# Substitutions in a minibinder against a Dps-family protein

The target was a DNA-binding ferritin-like protein (Dps family) from Micromonosporaceae.

Target sequence: MGIQDIVEGKKQWRAHVARVKALPPDYQIVYKEMQKYLFKVGPIDLADGRLLPEIVDFFEEGVASGKGVLELIGKDVAAFCDDLIKDTRTYADVYQESISANPGTAEK

Starting minibinder: SEEEEESDDDEDQLELMRLFMRFMARFYEILRDAIENGGASDEFIEEIMRILEALYNFFARIFMPP

Computed backbone of the complex, before any changes:
Amino acid sequence: MGIQDIVEGKKQWRAHVARVKALPPDYQIVYKEMQKYLFKVGPIDLADGRLLPEIVDFFEEGVASGKGVLELIGKDVAAFCDDLIKDTRTYADVYQESISANPGTAEK
Amino acid sequence: SEEEEESDDDEDQLELMRLFMRFMARFYEILRDAIENGGASDEFIEEIMRILEALYNFFARIFMPP
Repeated sequence: MGIQDIVEGKKQWRAHVARVKALPPDYQIVYKEMQKYLFKVGPIDLADGRLLPEIVDFFEEGVASGKGVLELIGKDVAAFCDDLIKDTRTYADVYQESISANPGTAEK
Repeated sequence: SEEEEESDDDEDQLELMRLFMRFMARFYEILRDAIENGGASDEFIEEIMRILEALYNFFARIFMPP
């Protein structure tokens, strides 16, 4: 089970990367910006491996609809990402909880 | 797979690895501070450990052989 799951996961990730590279250039640029933003914000959903493929699912729908990437998500990429992850905790949330529970923690 | 045209893929994978390691490092700092200060619940510590484990499993699926 474990070895087969790892092999399947790797195939899924390579397919995901191929899907990104098949997007129009404007979509690819925004995807990379979103990925970077999400890793900086640190939503814990990122760790389950489903967030990034779901973004590509949405982008592919926009391409099929004939939309440019900013027409699809708006001009504020960060605002779109914030809405996407609004139901999950982020690094900042977890950090704030840690300093509220542990007042001896160094800088906030 | 595309052997000769993977220069951009290598840069993308390297950037992803750096982002992932930075992400993990931040949660490690939270874990370390929680353990050192002793005020955090066992449940909180376990949650941070689970986040780190999930990040490692994600990394292994992308970068490590089976």

Every structure here was predicted, and every binding outcome was computed from those structures rather than measured.

## Helix 1 and the target's Tyr91 patch

The first mutant, A34Y, replaced a helix 1 alanine that only grazed the target's Asn102. After A34Y, the binder was predicted to bind more loosely, so the starting sequence remained the working design. No reliable pose emerged, perhaps because the site lacked room for a ring.

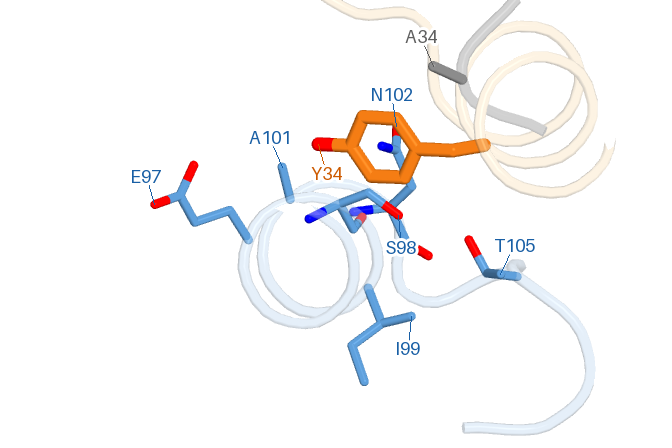
A34Y laid onto the earlier design's pose near target Asn102 and Thr105, with the old side chain gray, the new one orange and target residues blue. Here and below, any dashes link polar atoms that lie close in one sampled model; the text follows the consensus of the predictions, so the two can differ.

I30K/I62L changed two binder isoleucines: Ile30 rested on the target's Tyr91, Val94 and Tyr95, and Ile62 on its Trp13. The mutant's predicted affinity decreased, and its placement became uncertain. Burying lysine's charge in a hydrophobic patch could have been costly, but the two substitutions were not separated.

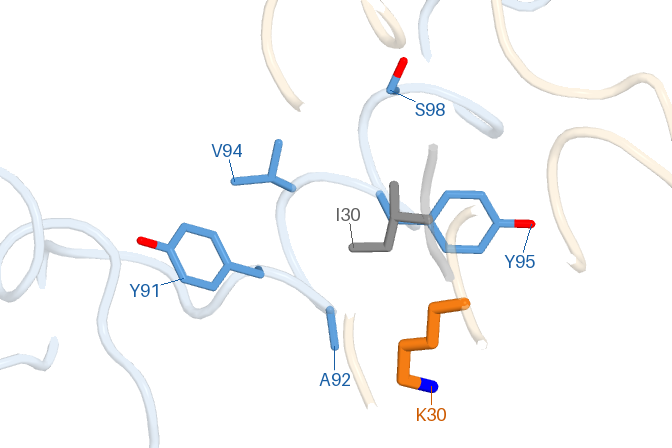
I30K beside target Tyr91, Val94 and Tyr95.

L19Y/I30V altered the same Ile30 along with the binder's Leu19, which lay against target Lys36 and Phe39. For this mutant, modelled binding persisted about unchanged, and neither substitution was kept. Tyr19 met target Phe39 and Lys40, while the smaller Val30 reached only Tyr95. Gains elsewhere, such as binder Phe23 meeting target Tyr91, may have offset the losses.

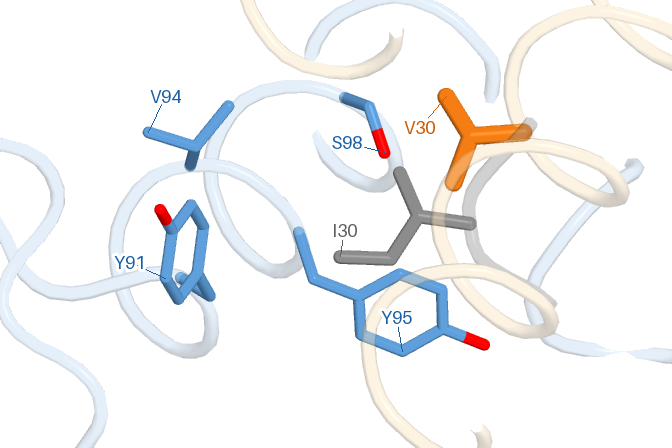
I30V beside target Tyr91, Val94 and Tyr95.

I30F put a ring where the binder's isoleucine touched target Tyr91, Val94 and Tyr95. Checked in silico, it looked like a downgrade, and the model could not place it with confidence. Since phenylalanine is also hydrophobic, size or shape was the likelier problem.

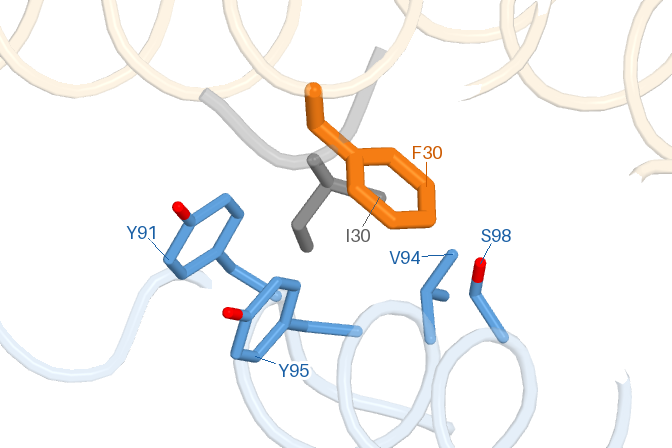
I30F beside target Tyr91, Val94 and Tyr95.

F27N replaced the binder's Phe27, which sat one turn away against target Tyr91 and Val94. In this binder, F27N reduced predicted binding and left no dependable pose. A small polar amide was probably a poor cover for that nonpolar surface.

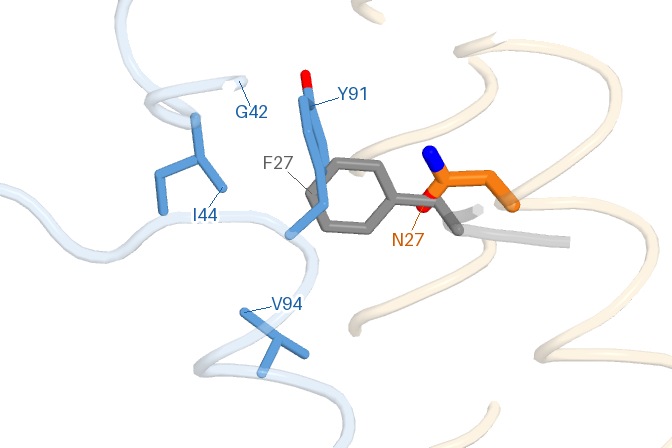
F27N among target Ile44, Tyr91 and Val94.

## Helix 2 and the amino terminus

E47A removed the binder glutamate that formed a salt bridge with target Arg89. The thing to know about E47A was that it weakened the modelled interaction. The docking became uncertain, suggesting that the charge pair, which alanine cannot form, helped position helix 2.

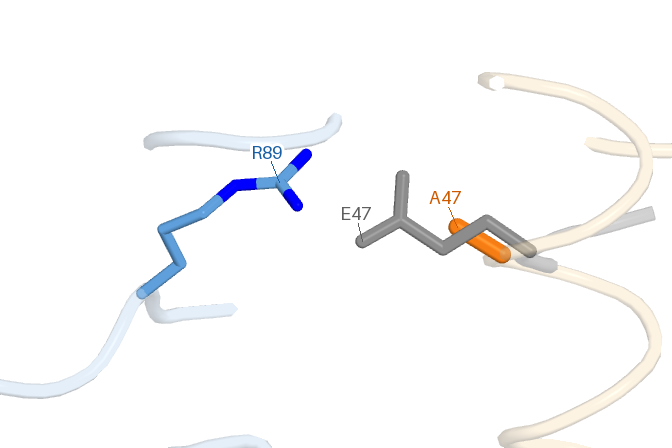
E47A laid onto the earlier design's pose, beside target Arg89.

A54W enlarged a binder residue that just brushed target Ala47. After this substitution, the binder was predicted to bind more loosely. It had no trustworthy pose, plausibly because tryptophan crowded a place where the two chains ran close together.

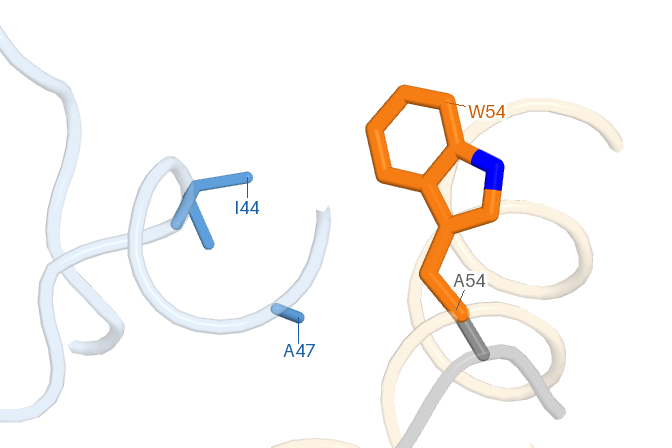
A54W near target Ile44 and Ala47.

S1Q changed the binder's first residue, which made no lasting contact with the target. The mutant's predicted affinity was maintained, and the working design kept its serine. Gln1 also stayed clear of the target, which probably explained the indifference.

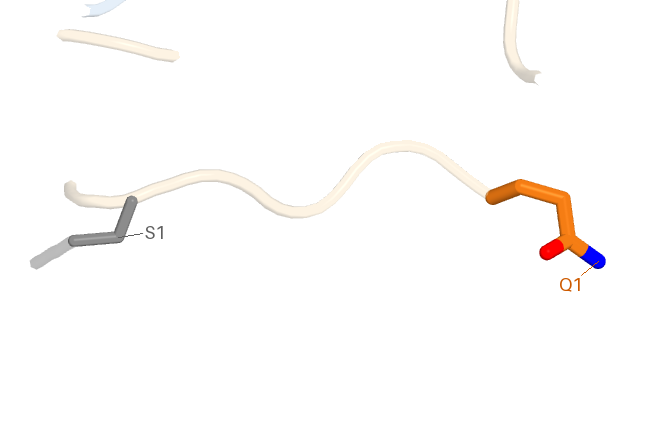
S1Q, with the old binder laid onto the new pose and no target residue close enough to draw.

I48F replaced a binder isoleucine in marginal contact with target Val94. For I48F, computed binding deteriorated. No convincing complex was obtained; the ring may have disturbed either the interface or the packing between the binder's helices.

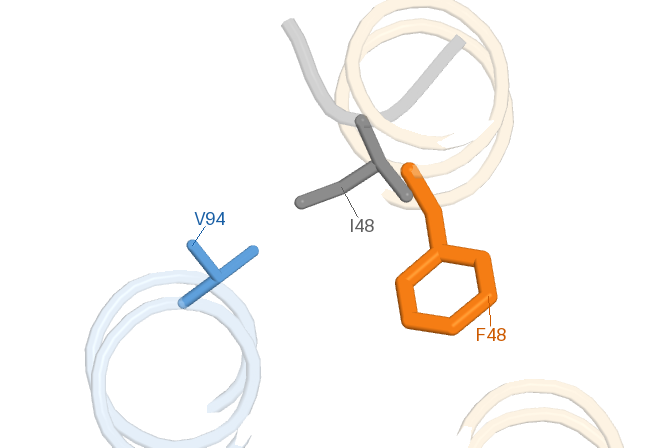
I48F near target Val94.

R61I changed the binder's Arg61, near the end of helix 2, where it touched target Gly9. Checked in silico, it looked like a large upgrade, and it became the working design. Ile61 lay against target Gly9, Lys10 and Trp13, and made a backbone hydrogen bond with Lys10. A compact hydrophobic residue probably suited the tryptophan ring better and removed a positive charge from beside the lysine. Helix 1 gained contacts too, with binder Leu16, Phe20 and Phe27 reaching target Lys36, Leu46 and Ile44, respectively.

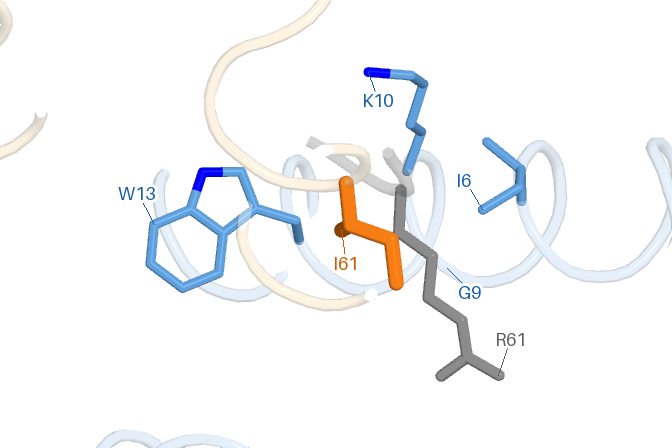
R61I beside target Ile6, Gly9, Lys10 and Trp13.

## Contacts with the target's Tyr91 and amino-terminal region

R26H replaced the binder's Arg26, which leaned on target Tyr91 in the working design. In this binder, R26H did not appreciably alter predicted binding and was set aside. His26 still touched Tyr91, suggesting that a ring could stand in for arginine's long chain and flat tip.

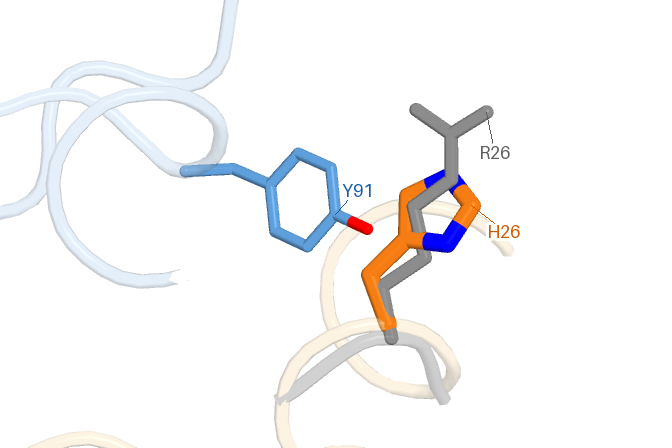
R26H beside target Tyr91.

N57K changed a binder asparagine that touched target Met1. The thing to know here was that the computed interaction stayed much the same, so Asn57 remained. Lys57 also touched Met1, and binder Ile61 picked up target Ile6, but neither contact seemed to add much.

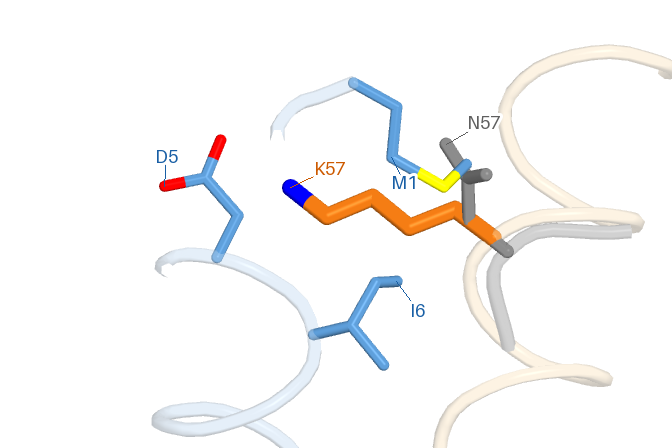
N57K near target Met1, Asp5 and Ile6.

R26V again replaced the binder arginine lying on target Tyr91. After R26V, the binder was predicted to bind far more loosely. Val26 lost Tyr91 and only skimmed target Tyr95. The interface rearranged: binder Ile51 and Leu55 met Tyr91, while binder Phe20 and Phe27 lost target Leu46 and Ile44, respectively. Unlike arginine and histidine, valine was apparently too short to hold the tyrosine.

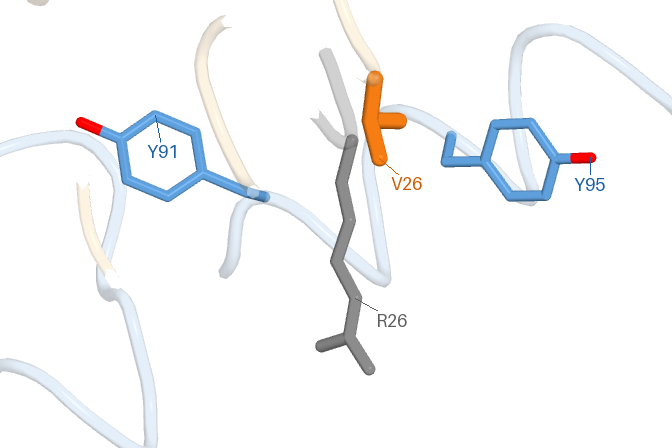
R26V near target Tyr91 and Tyr95.

## The connecting loop and the Trp13 end of the interface

G39K/I62M changed the binder's loop residue Gly39, whose backbone hydrogen-bonded to target Asn102, and its Ile62, which rested on target Trp13. The mutant's predicted affinity increased, and both substitutions entered the working design. Lys39 made no steady target contact, whereas Met62 touched both Trp13 and Phe39 of the target, and binder Phe58 also reached Trp13. Flexible methionine may have fitted better between the two rings, though neither substitution was tested alone.

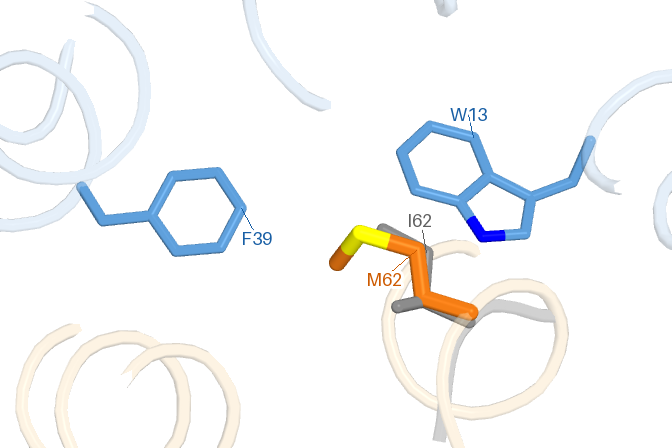
I62M beside target Trp13 and Phe39.

N57K was then tried on this new background, where the binder's Asn57 still touched target Met1. For this mutant, binding was expected to stay level, and it was not adopted. Lys57 touched target Ile6 instead, apparently trading one peripheral contact for another.

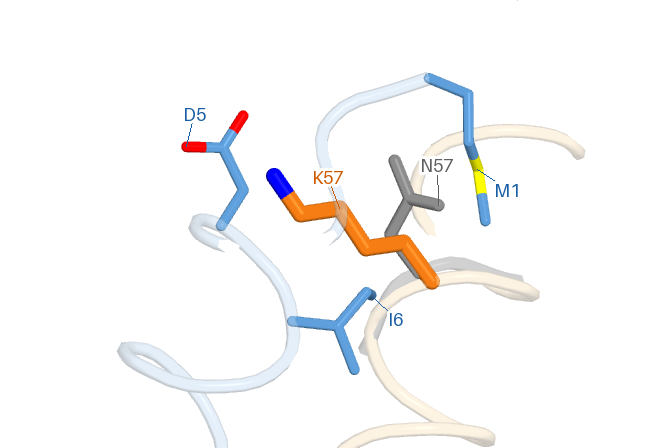
N57K near target Met1, Asp5 and Ile6.

## The surface around target Tyr91 and Ser98

F27I replaced the binder's Phe27, which by now contacted target Ile44, Tyr91 and Val94. Checked in silico, it looked like an upgrade, and it joined the working design. Ile27 touched only Tyr91, while binder Phe23 took over the contact with Ile44. Unlike asparagine earlier, isoleucine kept the site hydrophobic, and its smaller size may have let Phe23 settle in. The contacts alone did not fully explain the gain.

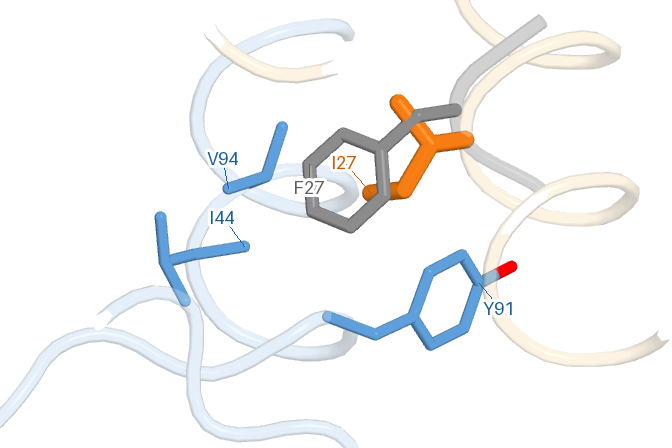
F27I among target Ile44, Tyr91 and Val94.

E29F replaced a binder glutamate with no persistent target contact. In this binder, E29F left predicted binding essentially unaltered and was not kept. Phe29 found no partner either, so the added hydrophobic surface probably went unused.

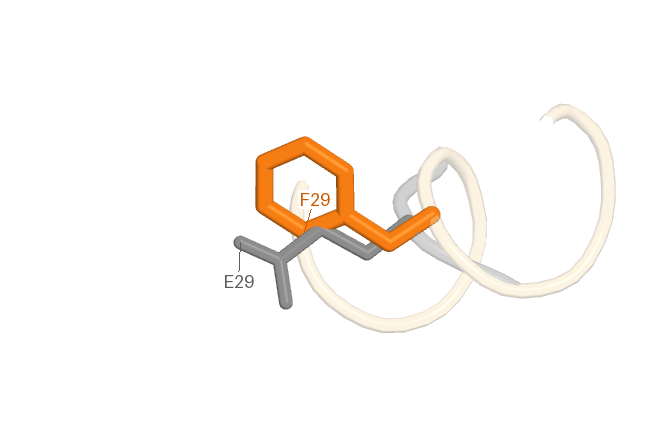
E29F, with no target residue close enough to draw.

F20A/F44L shrank two binder phenylalanines: Phe20 touched target Phe39, and Phe44 lay across target Glu97 and Ser98. The thing to know about this pair was that it weakened the predicted interaction. Ala20 still touched Phe39, but Leu44 kept only Ser98. Among other shifts, binder Phe23, Ile30 and Phe58 lost target Leu46, Tyr91 and Trp13, respectively. Removing two rings probably loosened the packing, though each one's share was unclear.

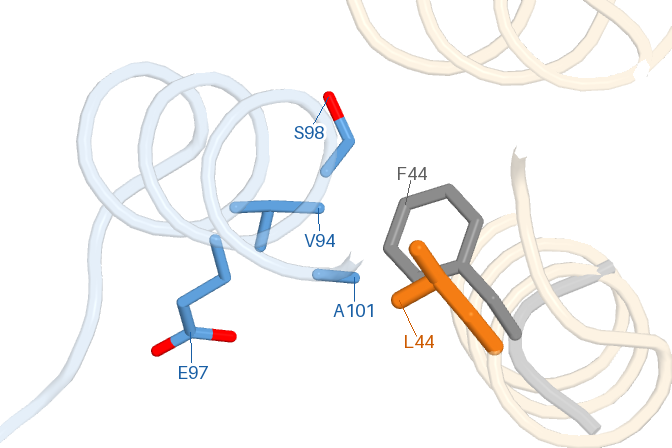
F44L near target Val94, Glu97, Ser98 and Ala101.

F44T changed only the binder's Phe44, the ring over target Glu97 and Ser98. After F44T, the binder was expected to bind more loosely. Like leucine, threonine kept Ser98 and lost Glu97, and a new contact between binder Ile48 and target Val94 did not compensate. A broad ring seemed to cover this stretch of helix better than a smaller side chain.

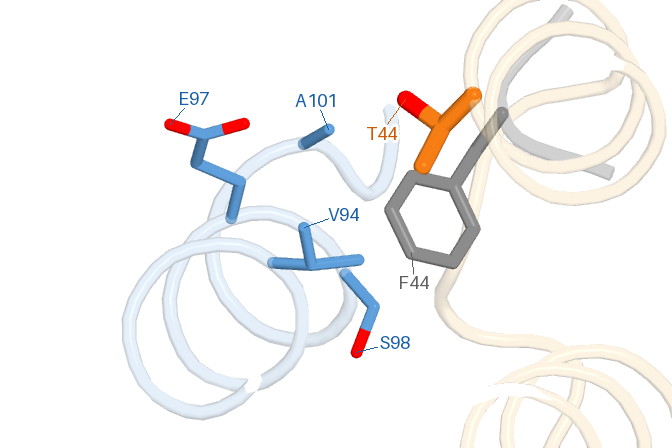
F44T near target Val94, Glu97, Ser98 and Ala101.

## The whole interface

The best design carried F27I/G39K/R61I/I62M. It had a confidently modelled interface and was predicted to bind far better than the starting minibinder.

Final minibinder: SEEEEESDDDEDQLELMRLFMRFMARIYEILRDAIENGKASDEFIEEIMRILEALYNFFAIMFMPP

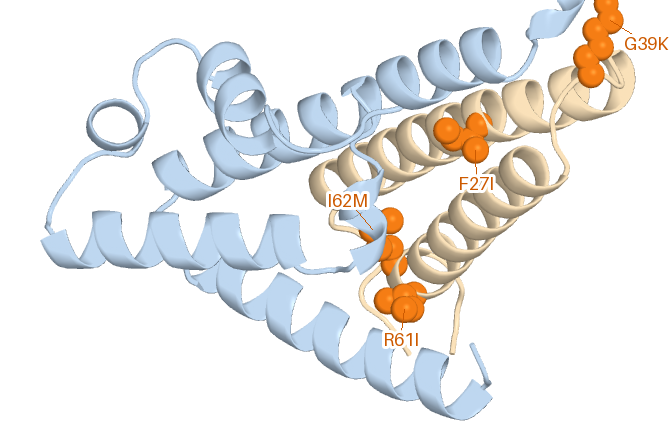
The final complex, with the target pale blue, the binder pale orange and the side chains that differ from the start as orange spheres.

The predictions favored hydrophobic coverage of the target's Trp13 and Phe39. Isoleucine at binder position 61, beside Trp13, gave the largest computed gain. Met62, introduced together with Lys39, spanned both target rings, supported by binder Phe58 on Trp13 and Leu16, Leu19 and Phe20 on Phe39.

Around the target's Ile44, Tyr91, Val94 and Tyr95, the models favored nonpolar side chains of the right size, with isoleucine at binder positions 27 and 30 alongside Phe23. Position 26 did best with a residue that could reach Tyr91, such as arginine or histidine, and position 44 with a phenylalanine over target Glu97 and Ser98.

Acidic binder residues met the target's basic ones: Glu47 paired with Arg89, and Asp9, Asp12 and Glu15 with the group of Lys21, Lys32 and Lys36. Only Glu47 was tested, and the predictions favored keeping it.

The predictions argued against large rings at binder positions 30, 34, 48 and 54, asparagine at 27, valine at 26 and smaller side chains at 44. The substitutions tried at positions 1, 29 and 57 made little computed difference.